The binder covers a mostly helical surface of the target, where leucines and valines lie among lysines and arginines, next to a short loop. The target is a protein from Boreoeutheria containing a ferredoxin-like fold domain of the kind found in large ribosomal subunit protein uL30, and the binder is an antibody Fv. All structures and binding effects here are computed, not measured.

Target: MSPERLSQSVPDKHSLAFVIRMEKIEGVSLLVKSTIMKLGLKKLFSGVFVKVTPQSMRMLRTVEPYVTCGFPNLKSVRELILKRGQAKINNKTVPLTDNTVIEEHLGQFGVICLEDLIHEIAFPGKHFQQISSFLCPFHLSVARHATKNRVGFLKGMGSPGCRGDRINQLIRQLN

Starting design: VH: QITLKESGPTLVKPTQTLTLTCTFSGFSFSTDEVAVSWIRQPPGKALEWLASIDYDDDKYYNPSLKSRLTVTKDTSKNQVVLTMTNMDPVDTATYYCARLDIDGDIYWGQGTLVTVSS VL: DIQMTQSPSSLSTSVGDRVTITCRASQDIHSFLAWYQQKPGKAPKLLIYDATTLQSGVASRFSGSGSGTDFTFTISSLQPEDVATYFCQQLKTGTWTFGQGTKLEIK

Binder residues carry H: (heavy chain) or L: (light chain), and target residues have no prefix. Numbering is sequential along each chain.

At the start, H:A35, H:Y55, H:L100 and H:I102 surround L30, while H:D54, H:D56 and H:D58 form salt bridges with K33. The light chain hydrogen-bonds to G27 and S29 in the loop.

Step 1 is T to I at position L:93, which our model suggests hinders recognition of the target. The threonine only grazes G27, V28 and S29, yet the variant cannot be placed reliably. Such light contact does not explain the loss, and L:T93 stays.

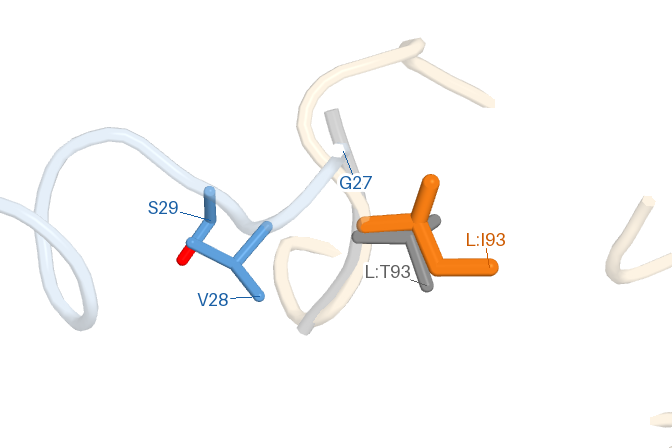
T to I at L:93 near G27, V28 and S29, with the old side chain gray, the new one orange and target residues blue. These views use one predicted model apiece and draw its polar contacts as dashes; some don't hold up in repeat predictions, and the text doesn't count them.

Step 2 is S to R at position L:31, and the predicted strength of binding grows. Where serine hardly reaches R61, arginine lies against it, although L:H30 loses a hydrogen bond to R5. The added packing apparently outweighs the repulsion between like charges. This becomes the running best.

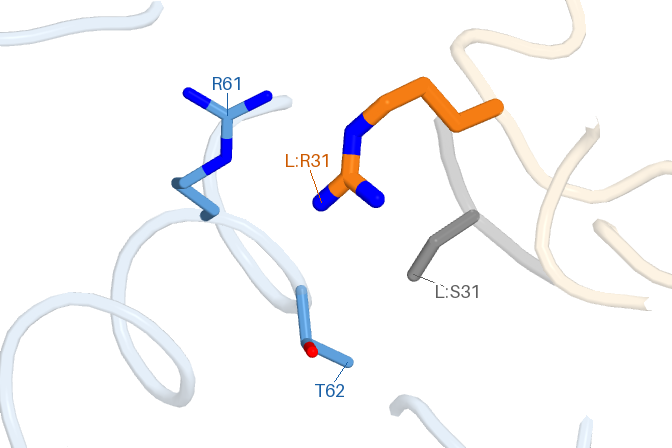
S to R at L:31, with R61 and T62.

Step 3 combines D to L at H:54, Y to R at H:60, H to Y at L:30 and T to S at L:53. The variant is predicted to be affinity-enhancing. H:L54 trades a salt bridge with K33 for nonpolar contact with L30. H:R60 hydrogen-bonds to the backbone of G27 and V28, where tyrosine made little contact. L:Y30 extends its packing from P65 to R5 and E64, while L:53 has no lasting contact either way. No edit can be credited alone, and all four carry forward.

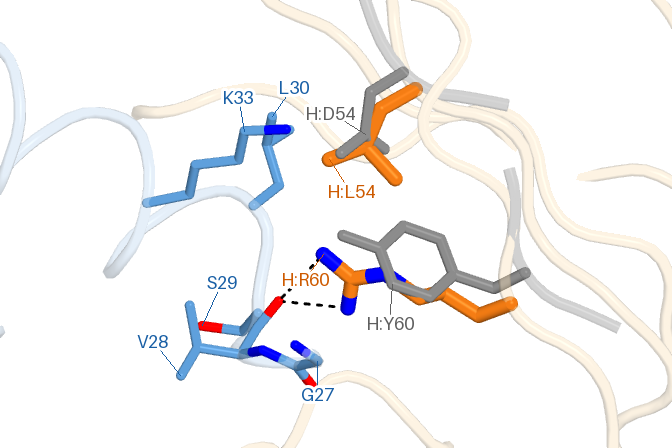
Y to R at H:60 and D to L at H:54, with G27 through L30 and K33.

Step 4 is R to I at position H:60, and the modelled bond with the target is far weaker than in the running best. No dependable pose emerges. Isoleucine's short, nonpolar side chain cannot replace arginine's hydrogen bonds to the loop, which probably contributes. H:R60 stays.

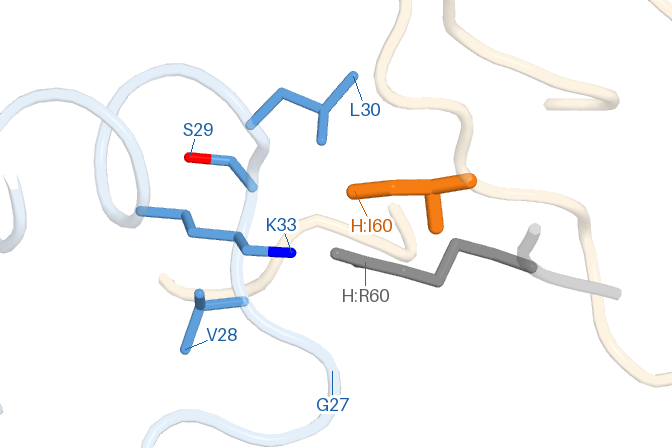
R to I at H:60, with G27 through L30 and K33.

Step 5 modifies the binder through D to I at position H:101, and its predicted affinity falls sharply. Both residues merely brush L30, but neighbouring H:I102 loses its packing there. The aspartate, which is kept, may help shape this binder loop.

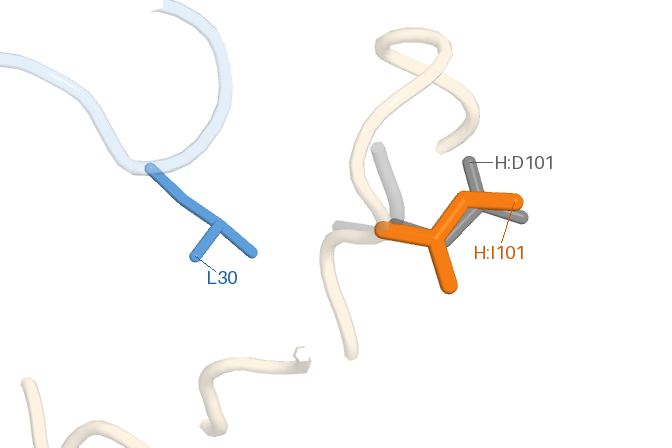
D to I at H:101, with L30.

Step 6 pairs I to L at H:102 with T to I at L:93, and our model suggests that this hinders recognition. H:L102 adds L31 and S34 to its contact with L30, while L:I93 remains marginal. The contacts do not explain the decline, though the L:93 edit also loses alone in step 1. Neither is kept.

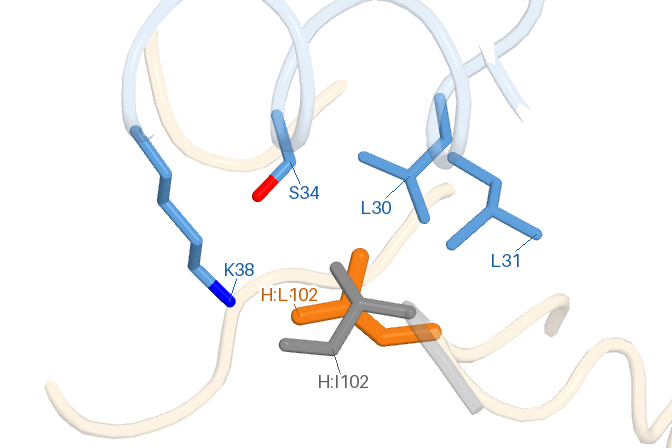
I to L at H:102, with L30, L31, S34 and K38.

Step 7 makes Y to R at H:55, D to Y at H:58, R to E at H:60 and Y to H at L:30. Computed binding strength shrinks greatly, and the pose is unresolved. The replaced residues contact L30, K33, the loop backbone and the patch around P65, respectively, so the loss has several possible sources. The running best stands.

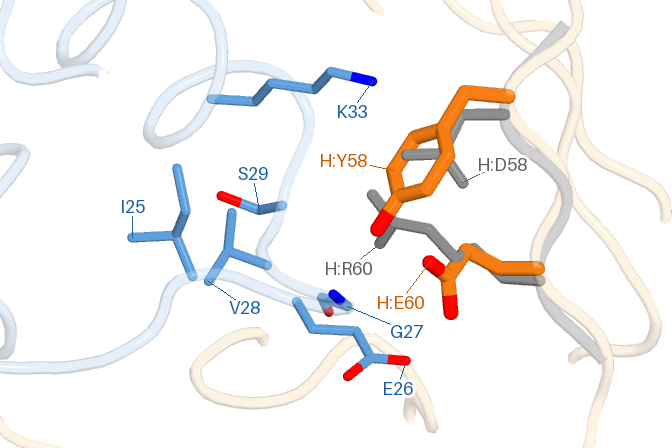
R to E at H:60 and D to Y at H:58, laid onto the earlier pose, with I25 through S29 and K33.

Step 8 makes E to L at H:33, D to F at H:101, R to K at L:31 and K to V at L:92. The variant is predicted to be strongly affinity-lowering and has no trustworthy placement. It alters residues that hydrogen-bond to S34, pair with E64 and rest on P65, and it again removes H:D101. The effects cannot be separated, and all four edits are dropped.

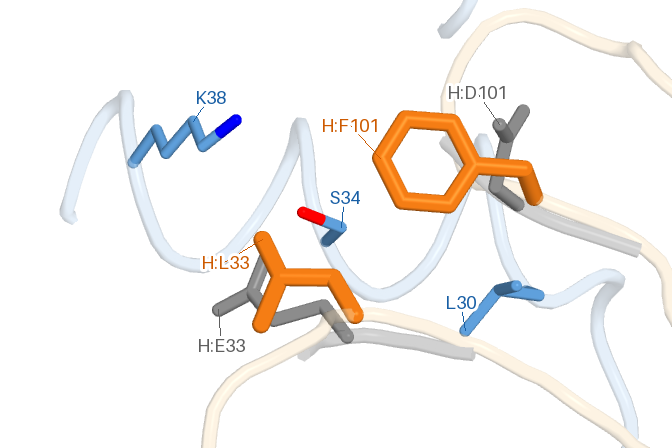
E to L at H:33 and D to F at H:101, laid onto the earlier pose, with L30, S34 and K38.

Step 9 makes Y to W at H:55, L to I at H:100, D to T at H:101 and D to S at L:28. The modelled bond is much weaker than in the running best, with no settled pose. Reshaping side chains against L30, removing the L:D28 salt bridge to R5 and replacing H:D101 could each contribute. None is retained.

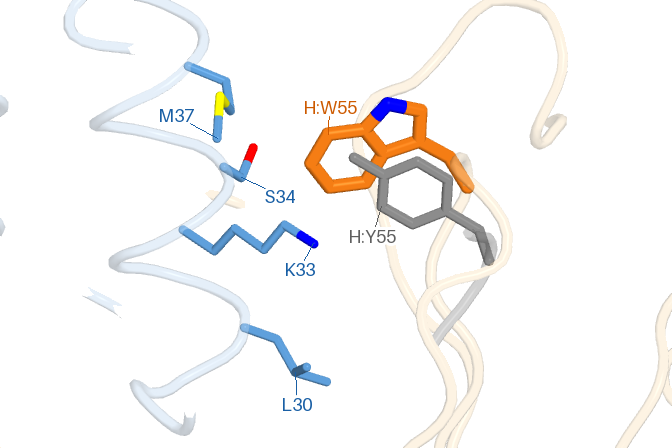
Y to W at H:55, with L30, K33, S34 and M37.

Step 10 modifies the binder through E to Q at H:33 and L to D at L:91, and its predicted affinity rises. Leucine only skims S29, whereas L:D91 packs against it and hydrogen-bonds to the L30 backbone. A carboxylate suits the exposed backbone amides typical of a helix's first turn. H:Q33 still hydrogen-bonds to S34, now in a backbone interaction, and adds contact with M37. The pose shifts, moving H:Y55 from L30 to M37 and H:I102 from L30 to K38. Both edits join the running best.

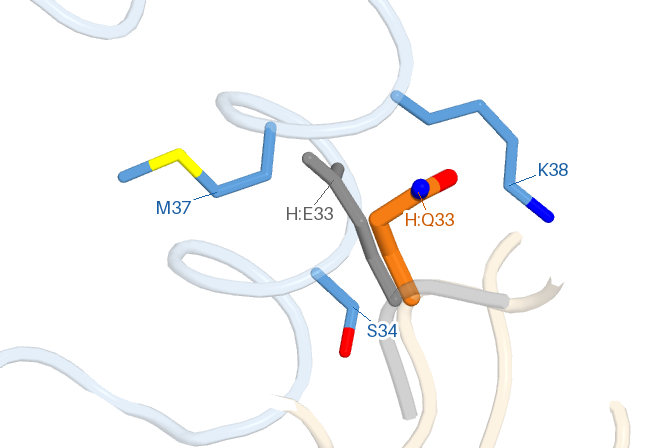
E to Q at H:33, with S34, M37 and K38 and the old binder laid onto the new pose.

Step 11 is D back to L at position L:91, which our model suggests hinders recognition. The hydrogen bond to L30 disappears, the pose shifts, and H:Q33 lets go of S34 and M37. This reversal isolates L:D91 as a contributor, and the aspartate stays.

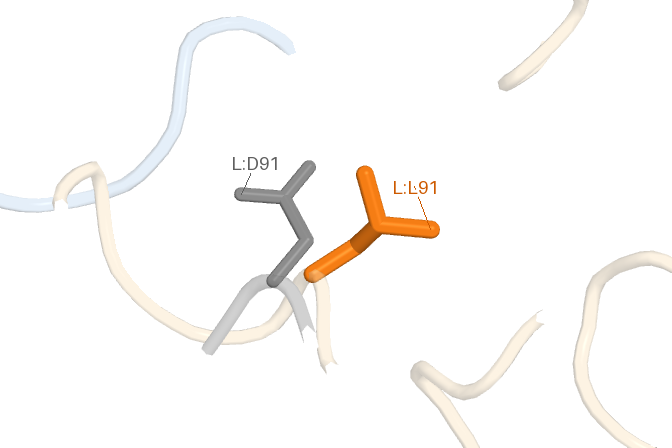
D to L at L:91, with the old binder laid onto the new pose and no target residue close enough to draw.

Step 12 is T to Q at position L:93, and the expected strength of binding shrinks. Both residues sit at the fringe of G27, V28 and S29, so the contacts offer no explanation. Threonine is kept.

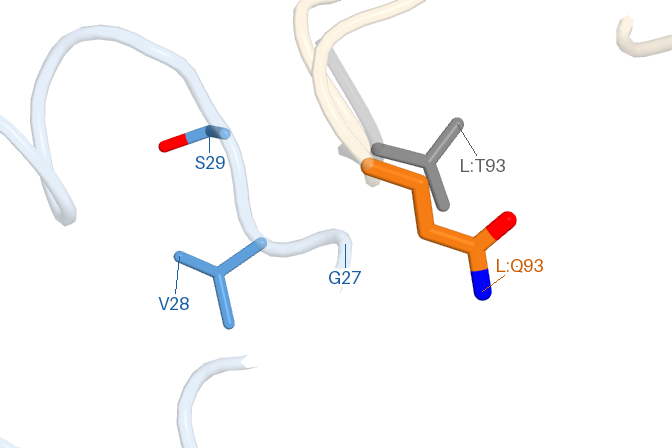
T to Q at L:93, with G27, V28 and S29 and the old binder laid onto the new pose.

Step 13, L to I at position H:54, is predicted to be affinity-lowering. Leucine fits against L30 and K33, while isoleucine scarcely meets either, and contacts with M37 are lost elsewhere. Branching nearer the backbone probably leaves too little bulk at the tip. H:L54 stays.

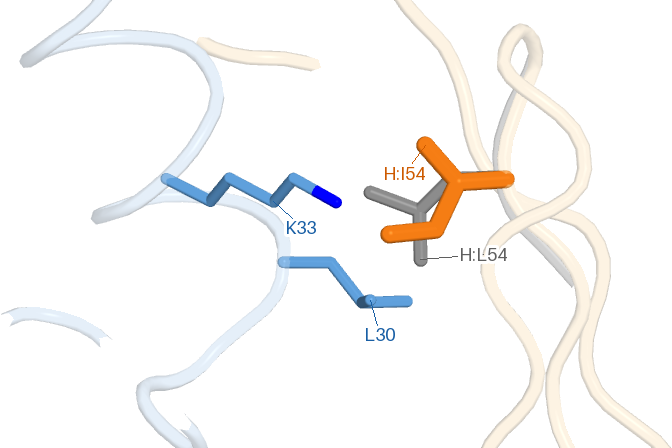
L to I at H:54, with L30 and K33 and the old binder laid onto the new pose.

Step 14 is D to S at both L:50 and L:91, and the modelled bond is far weaker than in the running best. L:S50 loses hydrogen bonds with R61 and T62, L:S91 loses the one to L30, and the pose shifts. Serine seems too short, or lacks the needed charge, though each edit's share is unknown. Both aspartates remain.

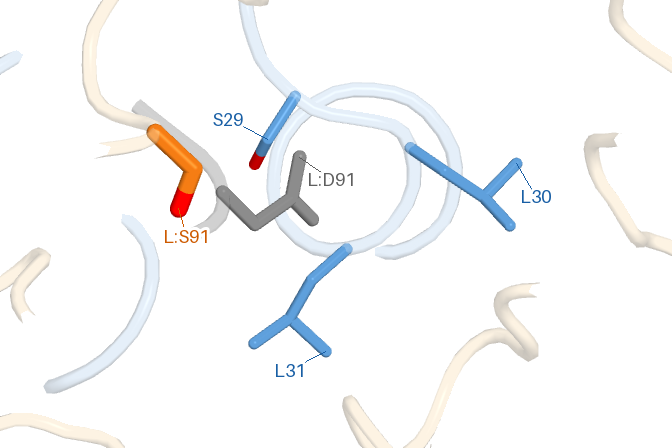
D to S at L:91, with S29, L30 and L31.

Step 15 modifies the binder through Q to M at H:33 and R to Y at H:60, and its predicted affinity falls. Methionine touches S34 without the hydrogen bond and leaves M37. Tyrosine keeps the bond to the V28 backbone but gives up L30. In the shifted pose, H:D103 also loses a salt bridge with R58. Neither edit is kept.

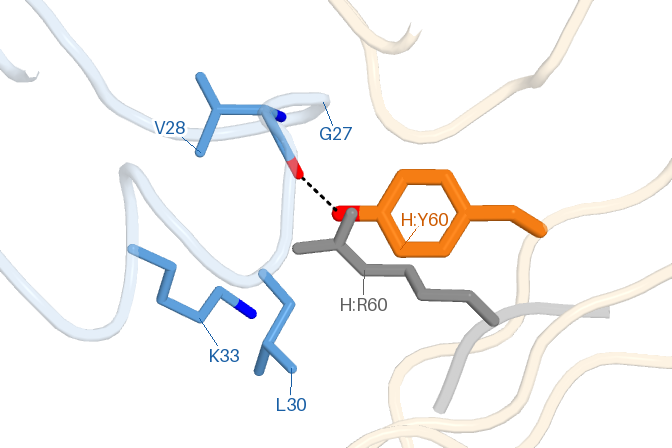
R to Y at H:60, with G27, V28, L30 and K33.

Step 16 pairs G to H at H:104 with K to R at L:92, and our model suggests that this enhances recognition. Glycine offers L31 almost nothing, whereas histidine packs against it and hydrogen-bonds to T62. L:R92 loses a backbone hydrogen bond with S29 and makes only glancing contacts. The histidine looks the likelier source of the gain, but it is not tested alone. Both carry forward.

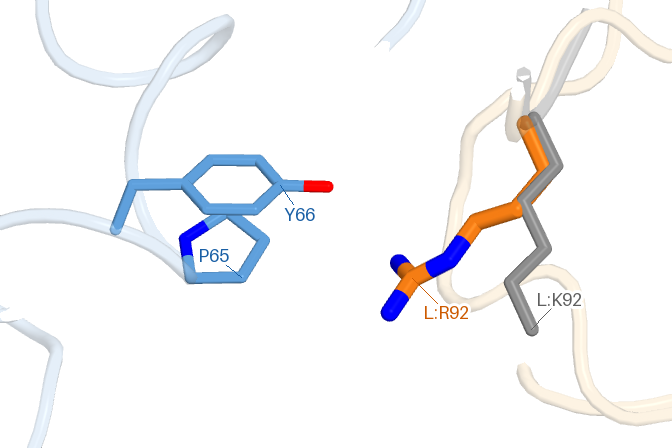
K to R at L:92, with P65 and Y66 and the old binder laid onto the new pose.

Step 17 pairs Y to V at H:55 with D to Y at H:103, and computed binding strength shrinks. H:V55 loses the tyrosine's faint contact with S34 and M37. H:Y103 lies against Q55 and M59 but forfeits a hydrogen bond to Q55 and the salt bridge with R58, which packing may not repay. Both edits are dropped.

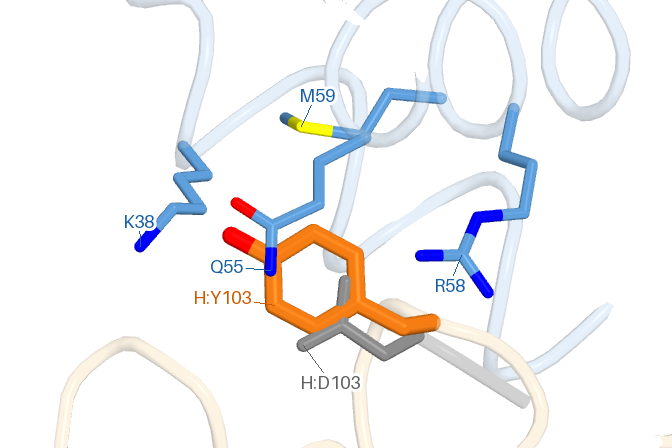
D to Y at H:103, with K38, Q55, R58 and M59.

The overall best is the design from step 16, with a confidently modelled interface and far better predicted binding than the start. Its new residues are H:Q33, H:L54, H:R60, H:H104, L:Y30, L:R31, L:S53, L:D91 and L:R92.

Final design: VH: QITLKESGPTLVKPTQTLTLTCTFSGFSFSTDQVAVSWIRQPPGKALEWLASILYDDDKRYNPSLKSRLTVTKDTSKNQVVLTMTNMDPVDTATYYCARLDIDHDIYWGQGTLVTVSS VL: DIQMTQSPSSLSTSVGDRVTITCRASQDIYRFLAWYQQKPGKAPKLLIYDATSLQSGVASRFSGSGSGTDFTFTISSLQPEDVATYFCQQDRTGTWTFGQGTKLEIK

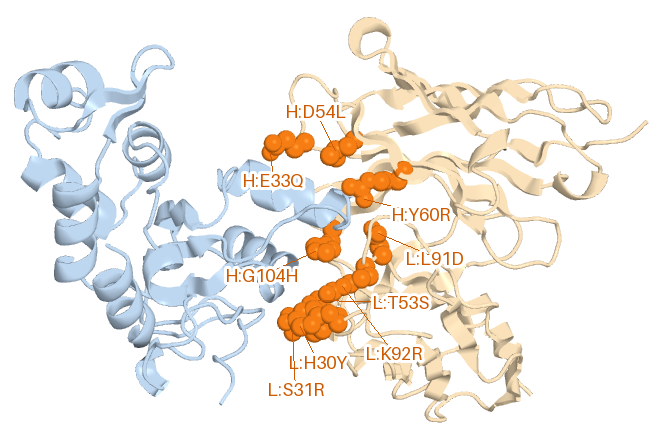
The final complex, with the target pale blue, the binder pale orange and side chains that differ from the start as orange spheres.

The predictions favor a binder that covers L30 and L31 with nonpolar side chains and meets the surrounding surface with polar ones. H:A35, H:L54, H:L100 and H:I102 form that centre, joined by H:H104, and leucine is preferred to isoleucine at H:54. Around it, aspartates at H:56 and H:58 pair with K33, and H:D103 pairs with R58. The target's backbone is best served by a long hydrogen-bond donor, arginine, at H:60. Aspartate is favored at L:91, although its bond to L30 is not among the final model's contacts. Aromatic L:Y30 and L:F32 cover P65, L:R31 lies along R61 while pairing with E64, and L:D50 hydrogen-bonds to R61.

The predictions disfavor isoleucine at H:60, leucine at L:91 and serines at L:50 and L:91 together. They also disfavor every tested variant that replaces H:D101 or L:T93, so a residue that hardly meets the target is not necessarily free to change.